The binder covers a largely hydrophobic surface, formed by helices and loops, on an antitoxin SocA-like Panacea domain-containing protein from Flavobacteriales.

Target sequence: MNKSEKIKAFEYLVFKLIIWNKELNNGNENNDISVLKALKLLFFVSAVGTTKNSEDTLLDNAFNNFVAMPYGHVESDIYFAIKKNHLQFISIDNSKTSVNSTFKESDLDFDLKHKIDKSVDTLKEINKNLIKMNAFDLVELSHSWYSWRYFFAKAQKNNTLSEAIPTEIIKAEEKNFFLNN

Starting sequence of the 65-residue minibinder: MISQEEYVREESLKLLKSGNLEIVKKFLYKYMGMPYGDYTYDQLVEVLDILFTDEEYEELKRIRR

Predicted structure:
């Protein structure tokens, strides 16, 4: 998938997160979906429902460049796109997100849009309150995943800030969407 | 009223500018669960960039040369 399509997919996904947030906050248009929170939720949406036998998932095509960083799983192409201001119709900063007036869903491939819709719906069914967790709670949740624990330990051993996570590791591992508090 | 993310951003900026990296590392471990390690100033700035504005990031880069 080219970078322009990946960015459009991410922006559509964030649009769905804004809707989910609004549903859980009595229609309130305000949100706390910061860059960090959006990147954490991107991982959980990408990983939900996958198994070692899954094919053609969001992890395979759209969001296939996750690395283990101190803040958990990060899709490095999306992080780069945010920092370089390559987003077209989602405005996202260190505290919140909003949809620009030029947003058009029709620009995204129907199959890709459907995969995102299904993953968001599956995640909501598992834990509808995930959207209400603050960014650092989402970081803590991501740290419970084998894919993060193993590959960030490798980064630390090598004195680096990140380590690439093979997509098949994320697909095969046990999923966790609940913080134990 | 200020969010936990905003608090961490503001405090980590102050602590990075102070130059005491051990205080920064302990703060980040406590408040955001960042694993403790032998991070350099440049590495801490790169890790925390996700919380900072572009202006804040560039300011921190100018302080350490």
């Amino acid at each position: 998938m080219n970078k322009s399509e990946k960015i459009k997919a991410f922006e559509y996904l964030v649009f769905k997160l804004i809707i989910w947030n609004k549903e859980l906050n009595n229609g309130n248009e305000n949100n706390d979906i910061s860059v960090l929170k959006a990147l954490k939720l991107l991982f959980f949406v990408s990983a939900v429902g996958t198994t070692k036998n899954s094919e053609d998932t969001l992890l395979d095509n759209a969001f296939n460049n996750f690395v283990a960083m101190p803040y958990g799983h990060v899709e490095s192409d999306i992080y780069f796109a945010i920092k370089k201001n390559h987003l077209q119709f989602i405005s996202i900063d260190n505290s919140k997100t909003s949809v620009n007036s030029t947003f058009k869903e029709s620009d995204l491939d129907f199959d890709l849009k459907h995969k995102i819709d299904k993953s968001v719906d599956t995640l909501k069914e598992i834990n509808k309150n995930l959207i209400k967790m603050n960014a650092f709670d989402l970081v803590e949740l991501s740290h419970s995943w084998y894919s993060w624990r193993y590959f960030f330990a490798k980064a630390q051993k090598n004195n680096t800030l990140s380590e690439a996570i093979p997509t098949e590791i994320i697909k095969a591992e046990e999923k966790n969407f609940f913080l134990n508090n | 009223m200020i969010s936990q993310e905003e608090y961490v951003r503001e405090e980590s900026l102050k602590l990075l500018k102070s130059g005491n990296l051990e205080i920064v590392k302990k703060f980040l471990y406590k408040y955001m669960g960042m694993p403790y390690g032998d991070y350099t100033y440049d590495q801490l700035v790169e890790v925390l960039d996700i919380l900072f504005t572009d202006e804040e990031y560039e300011e921190l880069k100018r302080i350490r040369r």

Binder helices 1 and 2 meet target F136, the following loop lies against target P70, W148 and F152, and helix 3 runs from target L161 past Y71 to L36, Y79 and K83. All structures and outcomes are computed, with a score of the predicted interface standing in for an assay. Each variant is built from and compared with the reference, the best design so far.

Variant 1 changes L to M at position 48 and L to I at position 51. Binder L48 has no stable contact, while L51 touches target F136 and hydrogen-bonds through its backbone to target N94. The pair is predicted to impair binding. The methionine reaches target Y71, but the isoleucine exchanges both former partners for target L36, which may be a poor trade.

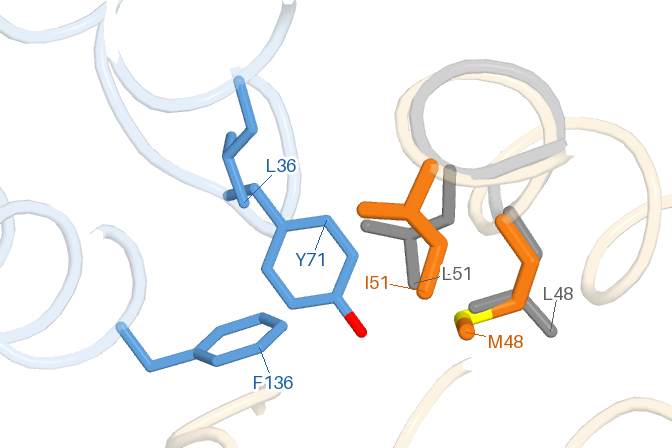
L to I at position 51 and L to M at position 48 are shown with old side chains gray, new ones orange, and target L36, Y71 and F136 blue. In every panel, a dashed line is a polar contact in that particular model; the text goes by what most predictions agree on, which may be fewer bonds.

Variant 2 substitutes I to V at position 50 and F to L at position 52. Binder I50 sits among target V35, L36, L39, Y71 and Y79, whereas F52 only grazes target K83 and N94. The variant is superior by the score and becomes the reference. Valine gives up target V35 and L39, and position 52 stays peripheral. Elsewhere, binder L51 gains target L36 and binder Y39 hydrogen-bonds to target Q156. The smaller valine may let helix 3 settle better, although neither substitution is tested alone.

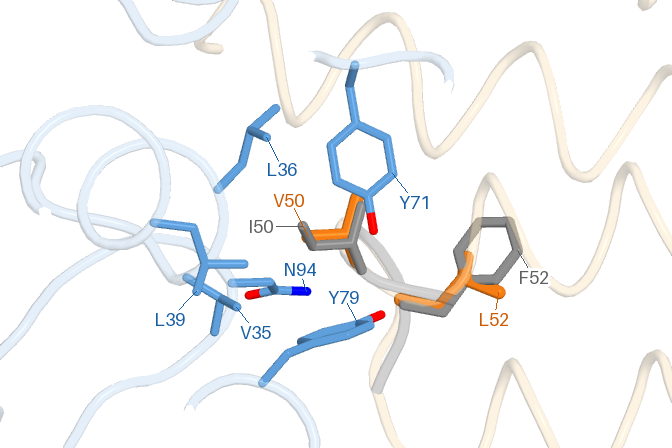
I to V at position 50 and F to L at position 52 appear with target L36, Y71, Y79 and N94.

Variant 3 combines Y to Q at position 31, P to K at 35, Q to R at 43 and L to Y at 51. On the target, the tyrosine skims F136, the proline rests on P70, W148 and F152, the glutamine meets N159 and L161, and the leucine lies against L36 and F136. The calculation strongly disfavors the result. Arginine engages target N159 more fully, but positions 35 and 51 lose their nonpolar contacts, which probably matter more.

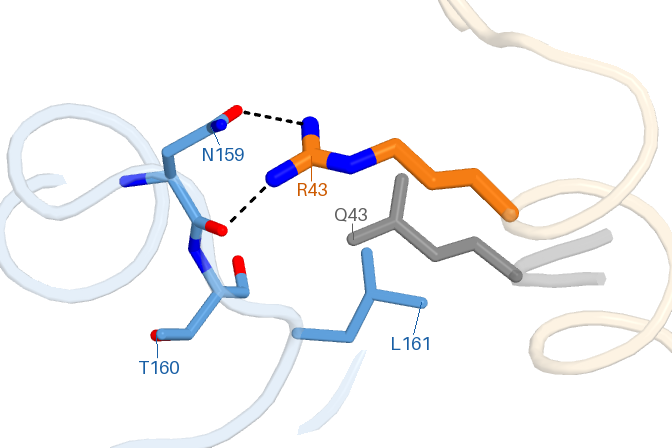
Q to R at position 43 is drawn beside target N159, T160 and L161.

Variant 4 carries Y to P at position 36, Q to F at 43, E to Y at 46 and V to L at 47. The original tyrosine's backbone bonds to target Q156; the other residues border target L161, with valine also touching target P70 and Y71. This set is far inferior by the score. The new tyrosine finds target Y79, but leucine loses target L161, and the backbone bonds from binder D49 and V50 disappear, suggesting that the added bulk displaces helix 3.

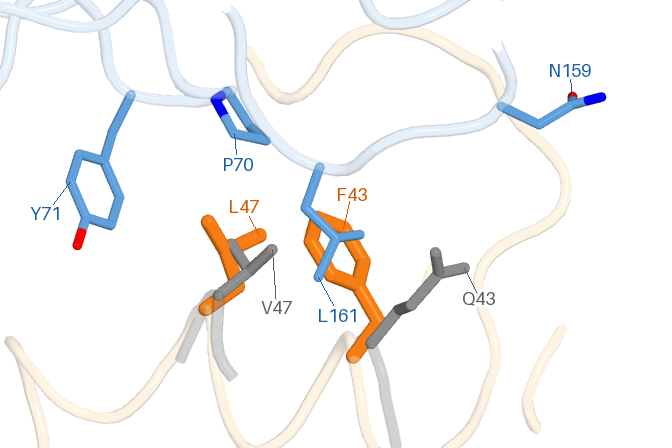
V to L at position 47 and Q to F at position 43 appear with target P70, Y71, N159 and L161.

In variant 5, the substitutions are L to Q at position 51 and L to Y at position 52. The first leucine contacts target L36 and F136, while the second sits at the rim. The calculation disfavors the pair. Glutamine retains target F136 and N94 but loses L36, and tyrosine remains marginal. A polar amide is plausibly a poorer match for this nonpolar patch.

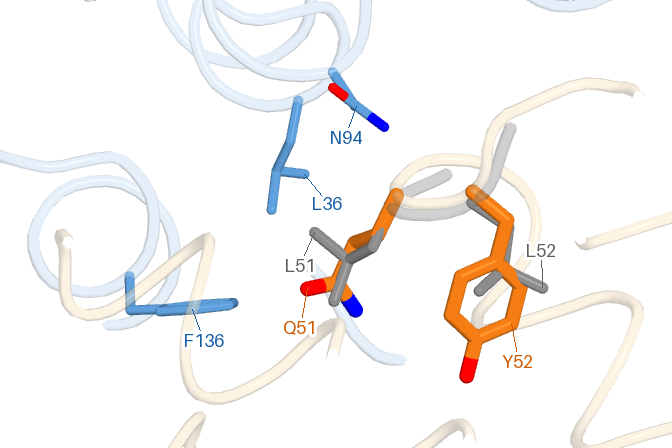
L to Q at position 51 and L to Y at position 52 are shown near target L36, N94 and F136.

Variant 6 changes Q to M at position 4, which touches target F136, and V to N at position 47, which spans target P70, Y71 and L161. It is predicted to impair binding greatly. Methionine preserves its position's contact, whereas asparagine loses target L161. A likely cost is stripping water from an amide without giving it a hydrogen bond to the target.

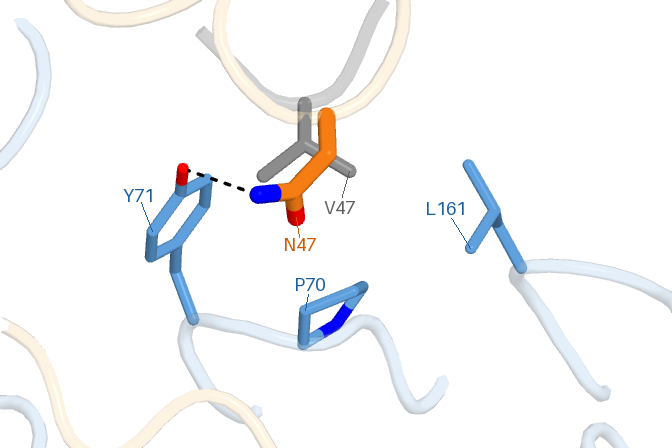
V to N at position 47 is drawn with target P70, Y71 and L161.

Variant 7 introduces E to Q at position 5, Y to M at 31, P to D at 35 and Y to R at 39. On the target, these positions respectively meet S34, A135 and F136; the fringe of F136; P70, W148 and F152; and Q156 and L161. By the score, the variant is far inferior. Glutamine and arginine form new hydrogen bonds, but aspartate leaves the proline's site. Again, polar gains seem unable to replace a ring seated against aromatic side chains.

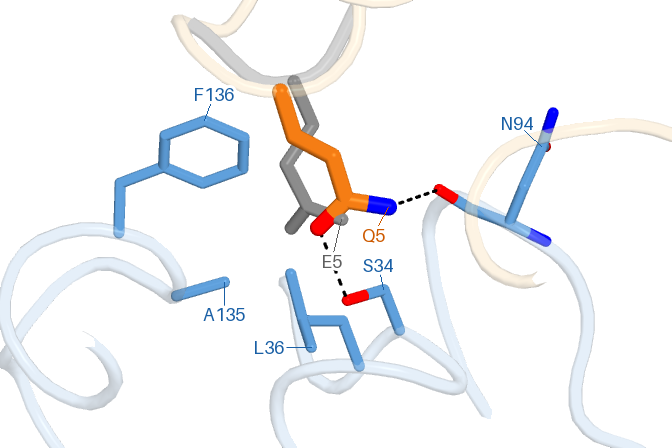
E to Q at position 5 appears with target S34, N94, A135 and F136.

Variant 8 pairs D to I at position 49 with V to I at position 50. The aspartate forms a salt bridge and a backbone bond with target K83, and the valine's backbone bonds to target Y79. The pair is heavily disfavored by the calculation. All these polar links vanish, although binder I49 leans on the lysine and I50 regains target V35 and L39. Extra nonpolar contact apparently cannot compensate here.

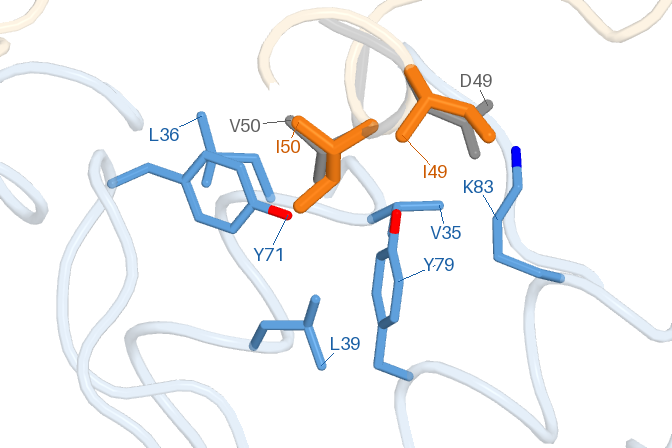
V to I at position 50 and D to I at position 49 are shown among target V35, L39, Y79 and K83.

Variant 9 changes E to V at position 5, a hydrogen-bond partner of target S34, and P to V at position 35, which lies on target P70, W148 and F152. Together they are predicted to impair binding severely. The first valine keeps only target F136, and the second shifts to target Q156. Hydrophobicity alone may not reproduce proline's shape and rigidity, though the lost hydrogen bond could also contribute.

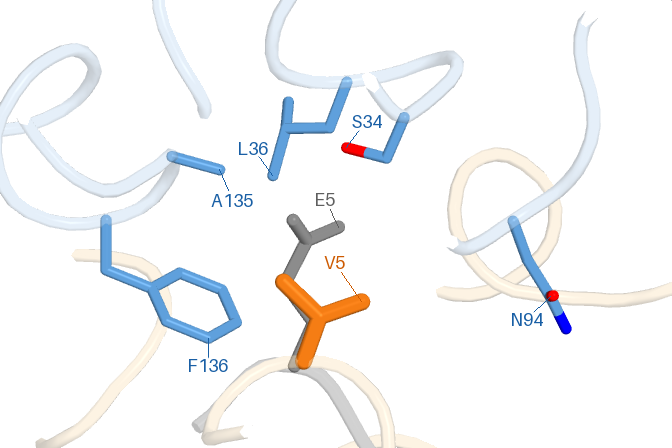
E to V at position 5 is drawn near target S34, A135 and F136.

Variant 10 combines Y to W at position 36, Y to E at 39, V to L at 47 and T to I at 53. Both tyrosines bond to target Q156, binder Y39 and V47 touch target L161, and the threonine brushes target N94. The calculation strongly disfavors this combination. Tryptophan reaches target P70 while binder P35 loses target P70 and W148, suggesting competition for space. Leucine again misses target L161, and glutamate scarcely reaches it.

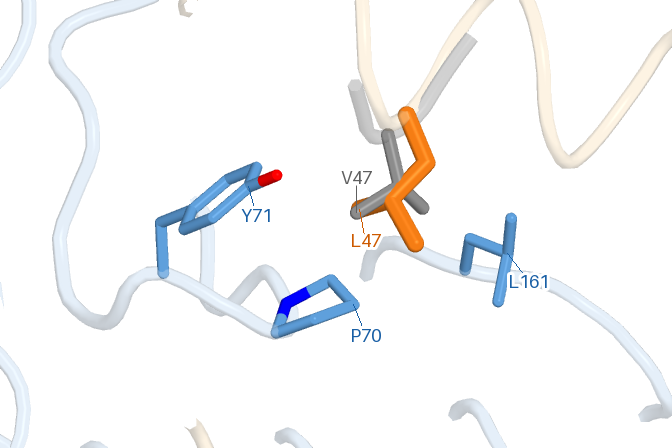
V to L at position 47 appears beside target P70, Y71 and L161.

Variant 11 substitutes R to F at position 9, on the fringe of target N94, and L to F at position 51, against target L36 and F136. It is far inferior by the score. Both phenylalanines keep their predecessors' partners, so local contacts do not explain the result. Losses at binder E5, P35 and V47 hint at a wider shift.

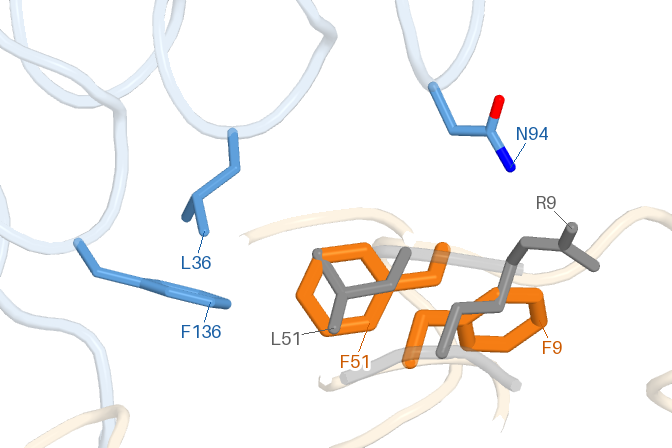
L to F at position 51 and R to F at position 9 are shown with target L36, N94 and F136.

Variant 12 carries V to A at position 24, Y to E at 31, Y to R at 36 and V to I at 47. Binder V24 and Y31 make little or no contact, binder Y36 bonds to target Q156, and binder V47 touches target P70, Y71 and L161. The set is predicted to improve binding, and all four substitutions pass into the reference. Arginine preserves the backbone bond, and isoleucine keeps all of valine's partners. It may fill the site better while retaining branching at the beta carbon, but no new contact singles out a cause.

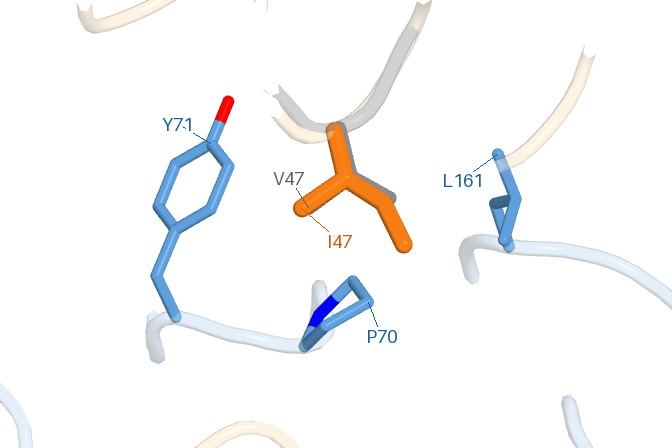
V to I at position 47 is drawn against target P70, Y71 and L161.

Variant 13 introduces R to F at position 9, E to P at 31, V to F at 50 and D to Y at 54. Of the old residues, only valine is closely engaged, with target L36, Y71 and Y79. The variant is strongly disfavored by the calculation, and the binder cannot be placed reliably. Phenylalanine could overfill the valine's site, or proline could disrupt helix 2.

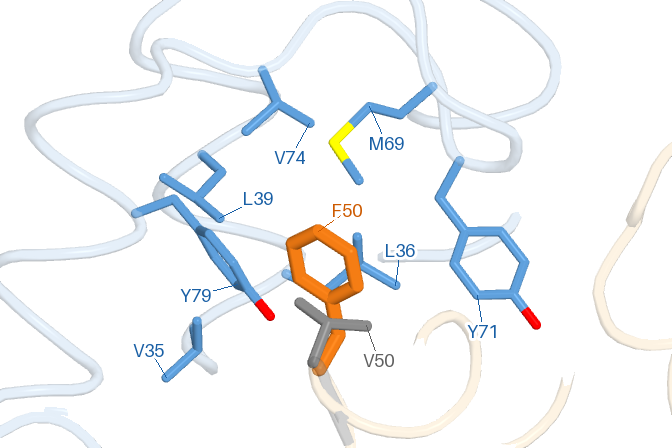
V to F at position 50 appears among target L36, L39, Y71 and Y79.

Variant 14 changes Q to S at position 4, against target F136, and D to N at position 54, loosely adjacent to target K83 and N85. The score is essentially unchanged, and the reference stands. Both positions keep their contacts, suggesting that neither glutamine's length nor this negative charge is essential.

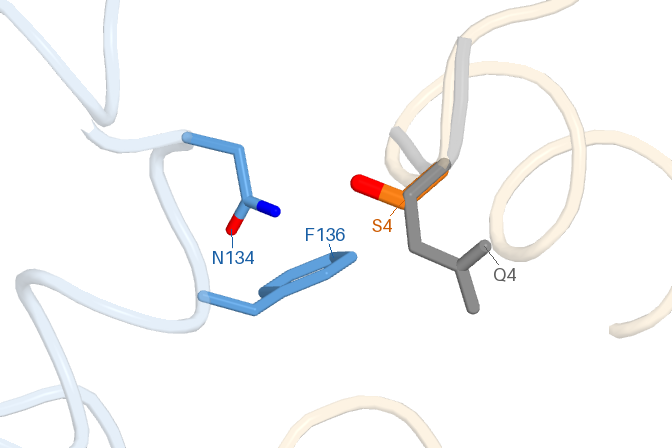
Q to S at position 4 is shown beside target N134 and F136.

Variant 15 combines E to L at position 5, E to V at 31, V to Y at 50 and L to V at 51. Binder E5 bonds to target S34, binder E31 is peripheral, and binder V50 and L51 share target L36. These substitutions are predicted to impair binding greatly. No dependable arrangement of the complex emerges. Crowding by an aromatic ring at position 50 is again plausible, but cannot be separated from the other changes.

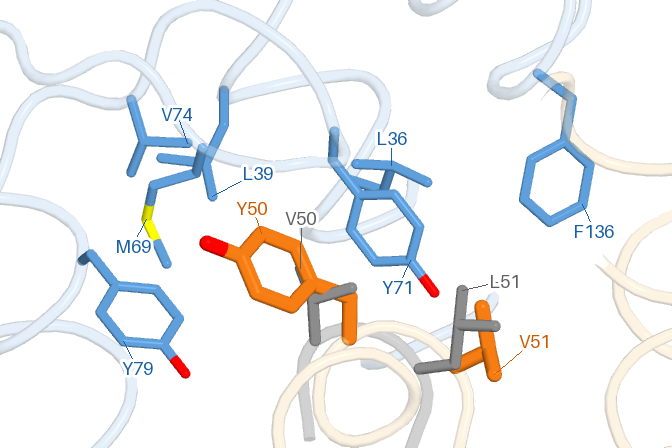
V to Y at position 50 and L to V at position 51 appear with target L36, Y71, Y79 and F136.

Variant 16 pairs Q to S at position 4, which touches target F136, with M to V at position 34, which grazes target P70. The calculation has no clear preference, so the reference is kept. Both new residues take over the old contacts, consistent with tolerant positions at the edge of the interface.

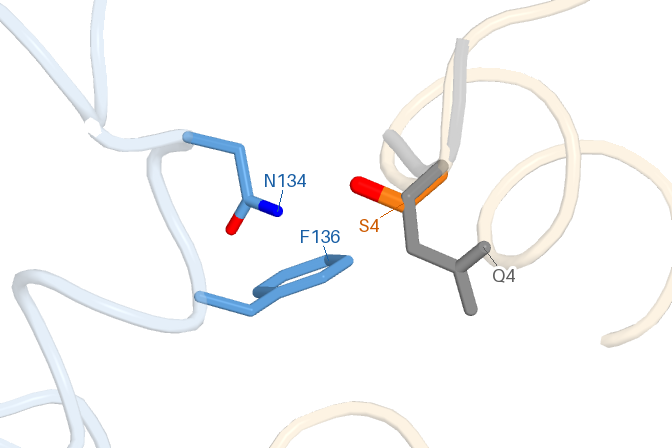
Q to S at position 4 is drawn with target N134 and F136.

The best design overall is variant 12, superior to the start by the score and with a confidently predicted interface. It inherits V50 and L52 from variant 2 and adds A24, E31, R36 and I47.

Final sequence: MISQEEYVREESLKLLKSGNLEIAKKFLYKEMGMPRGDYTYDQLVEILDVLLTDEEYEELKRIRR

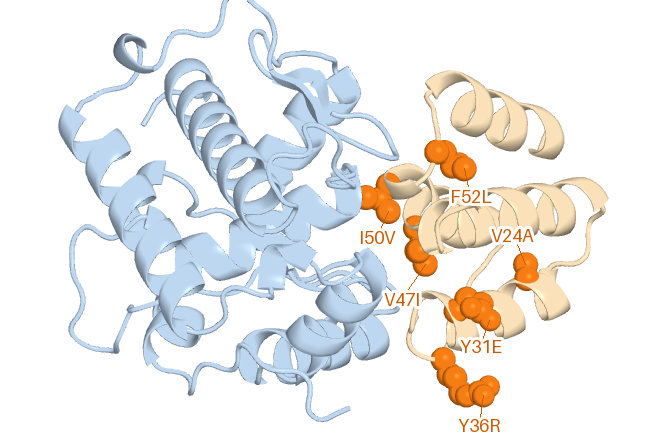
The final complex shows the target in pale blue and the binder in pale orange, with side chains that differ from the start as orange spheres.

For this target, the predictions favor closely fitted aliphatic side chains on binder helix 3: isoleucine at 47 against target P70, Y71 and L161; valine at 50 against target L36, Y71 and Y79; and leucine at 51 against target L36 and F136. They also favor proline at binder position 35, against target P70, H143, W148 and F152. Binder V8 and M32, never varied, help cover target F136.

Around this core, the favored designs keep binder D49 paired with target K83 and binder E5 bonded to target S34, along with backbone bonds to target Y79, N94 and Q156. Binder positions 4, 34 and 54 appear tolerant of the modest changes tried.

The predictions argue against replacing binder P35 or D49, placing aromatic rings at 50 or 51, using leucine or asparagine at 47, and trading core packing for peripheral hydrogen bonds. Because every variant changes several residues, each of these preferences remains an inference.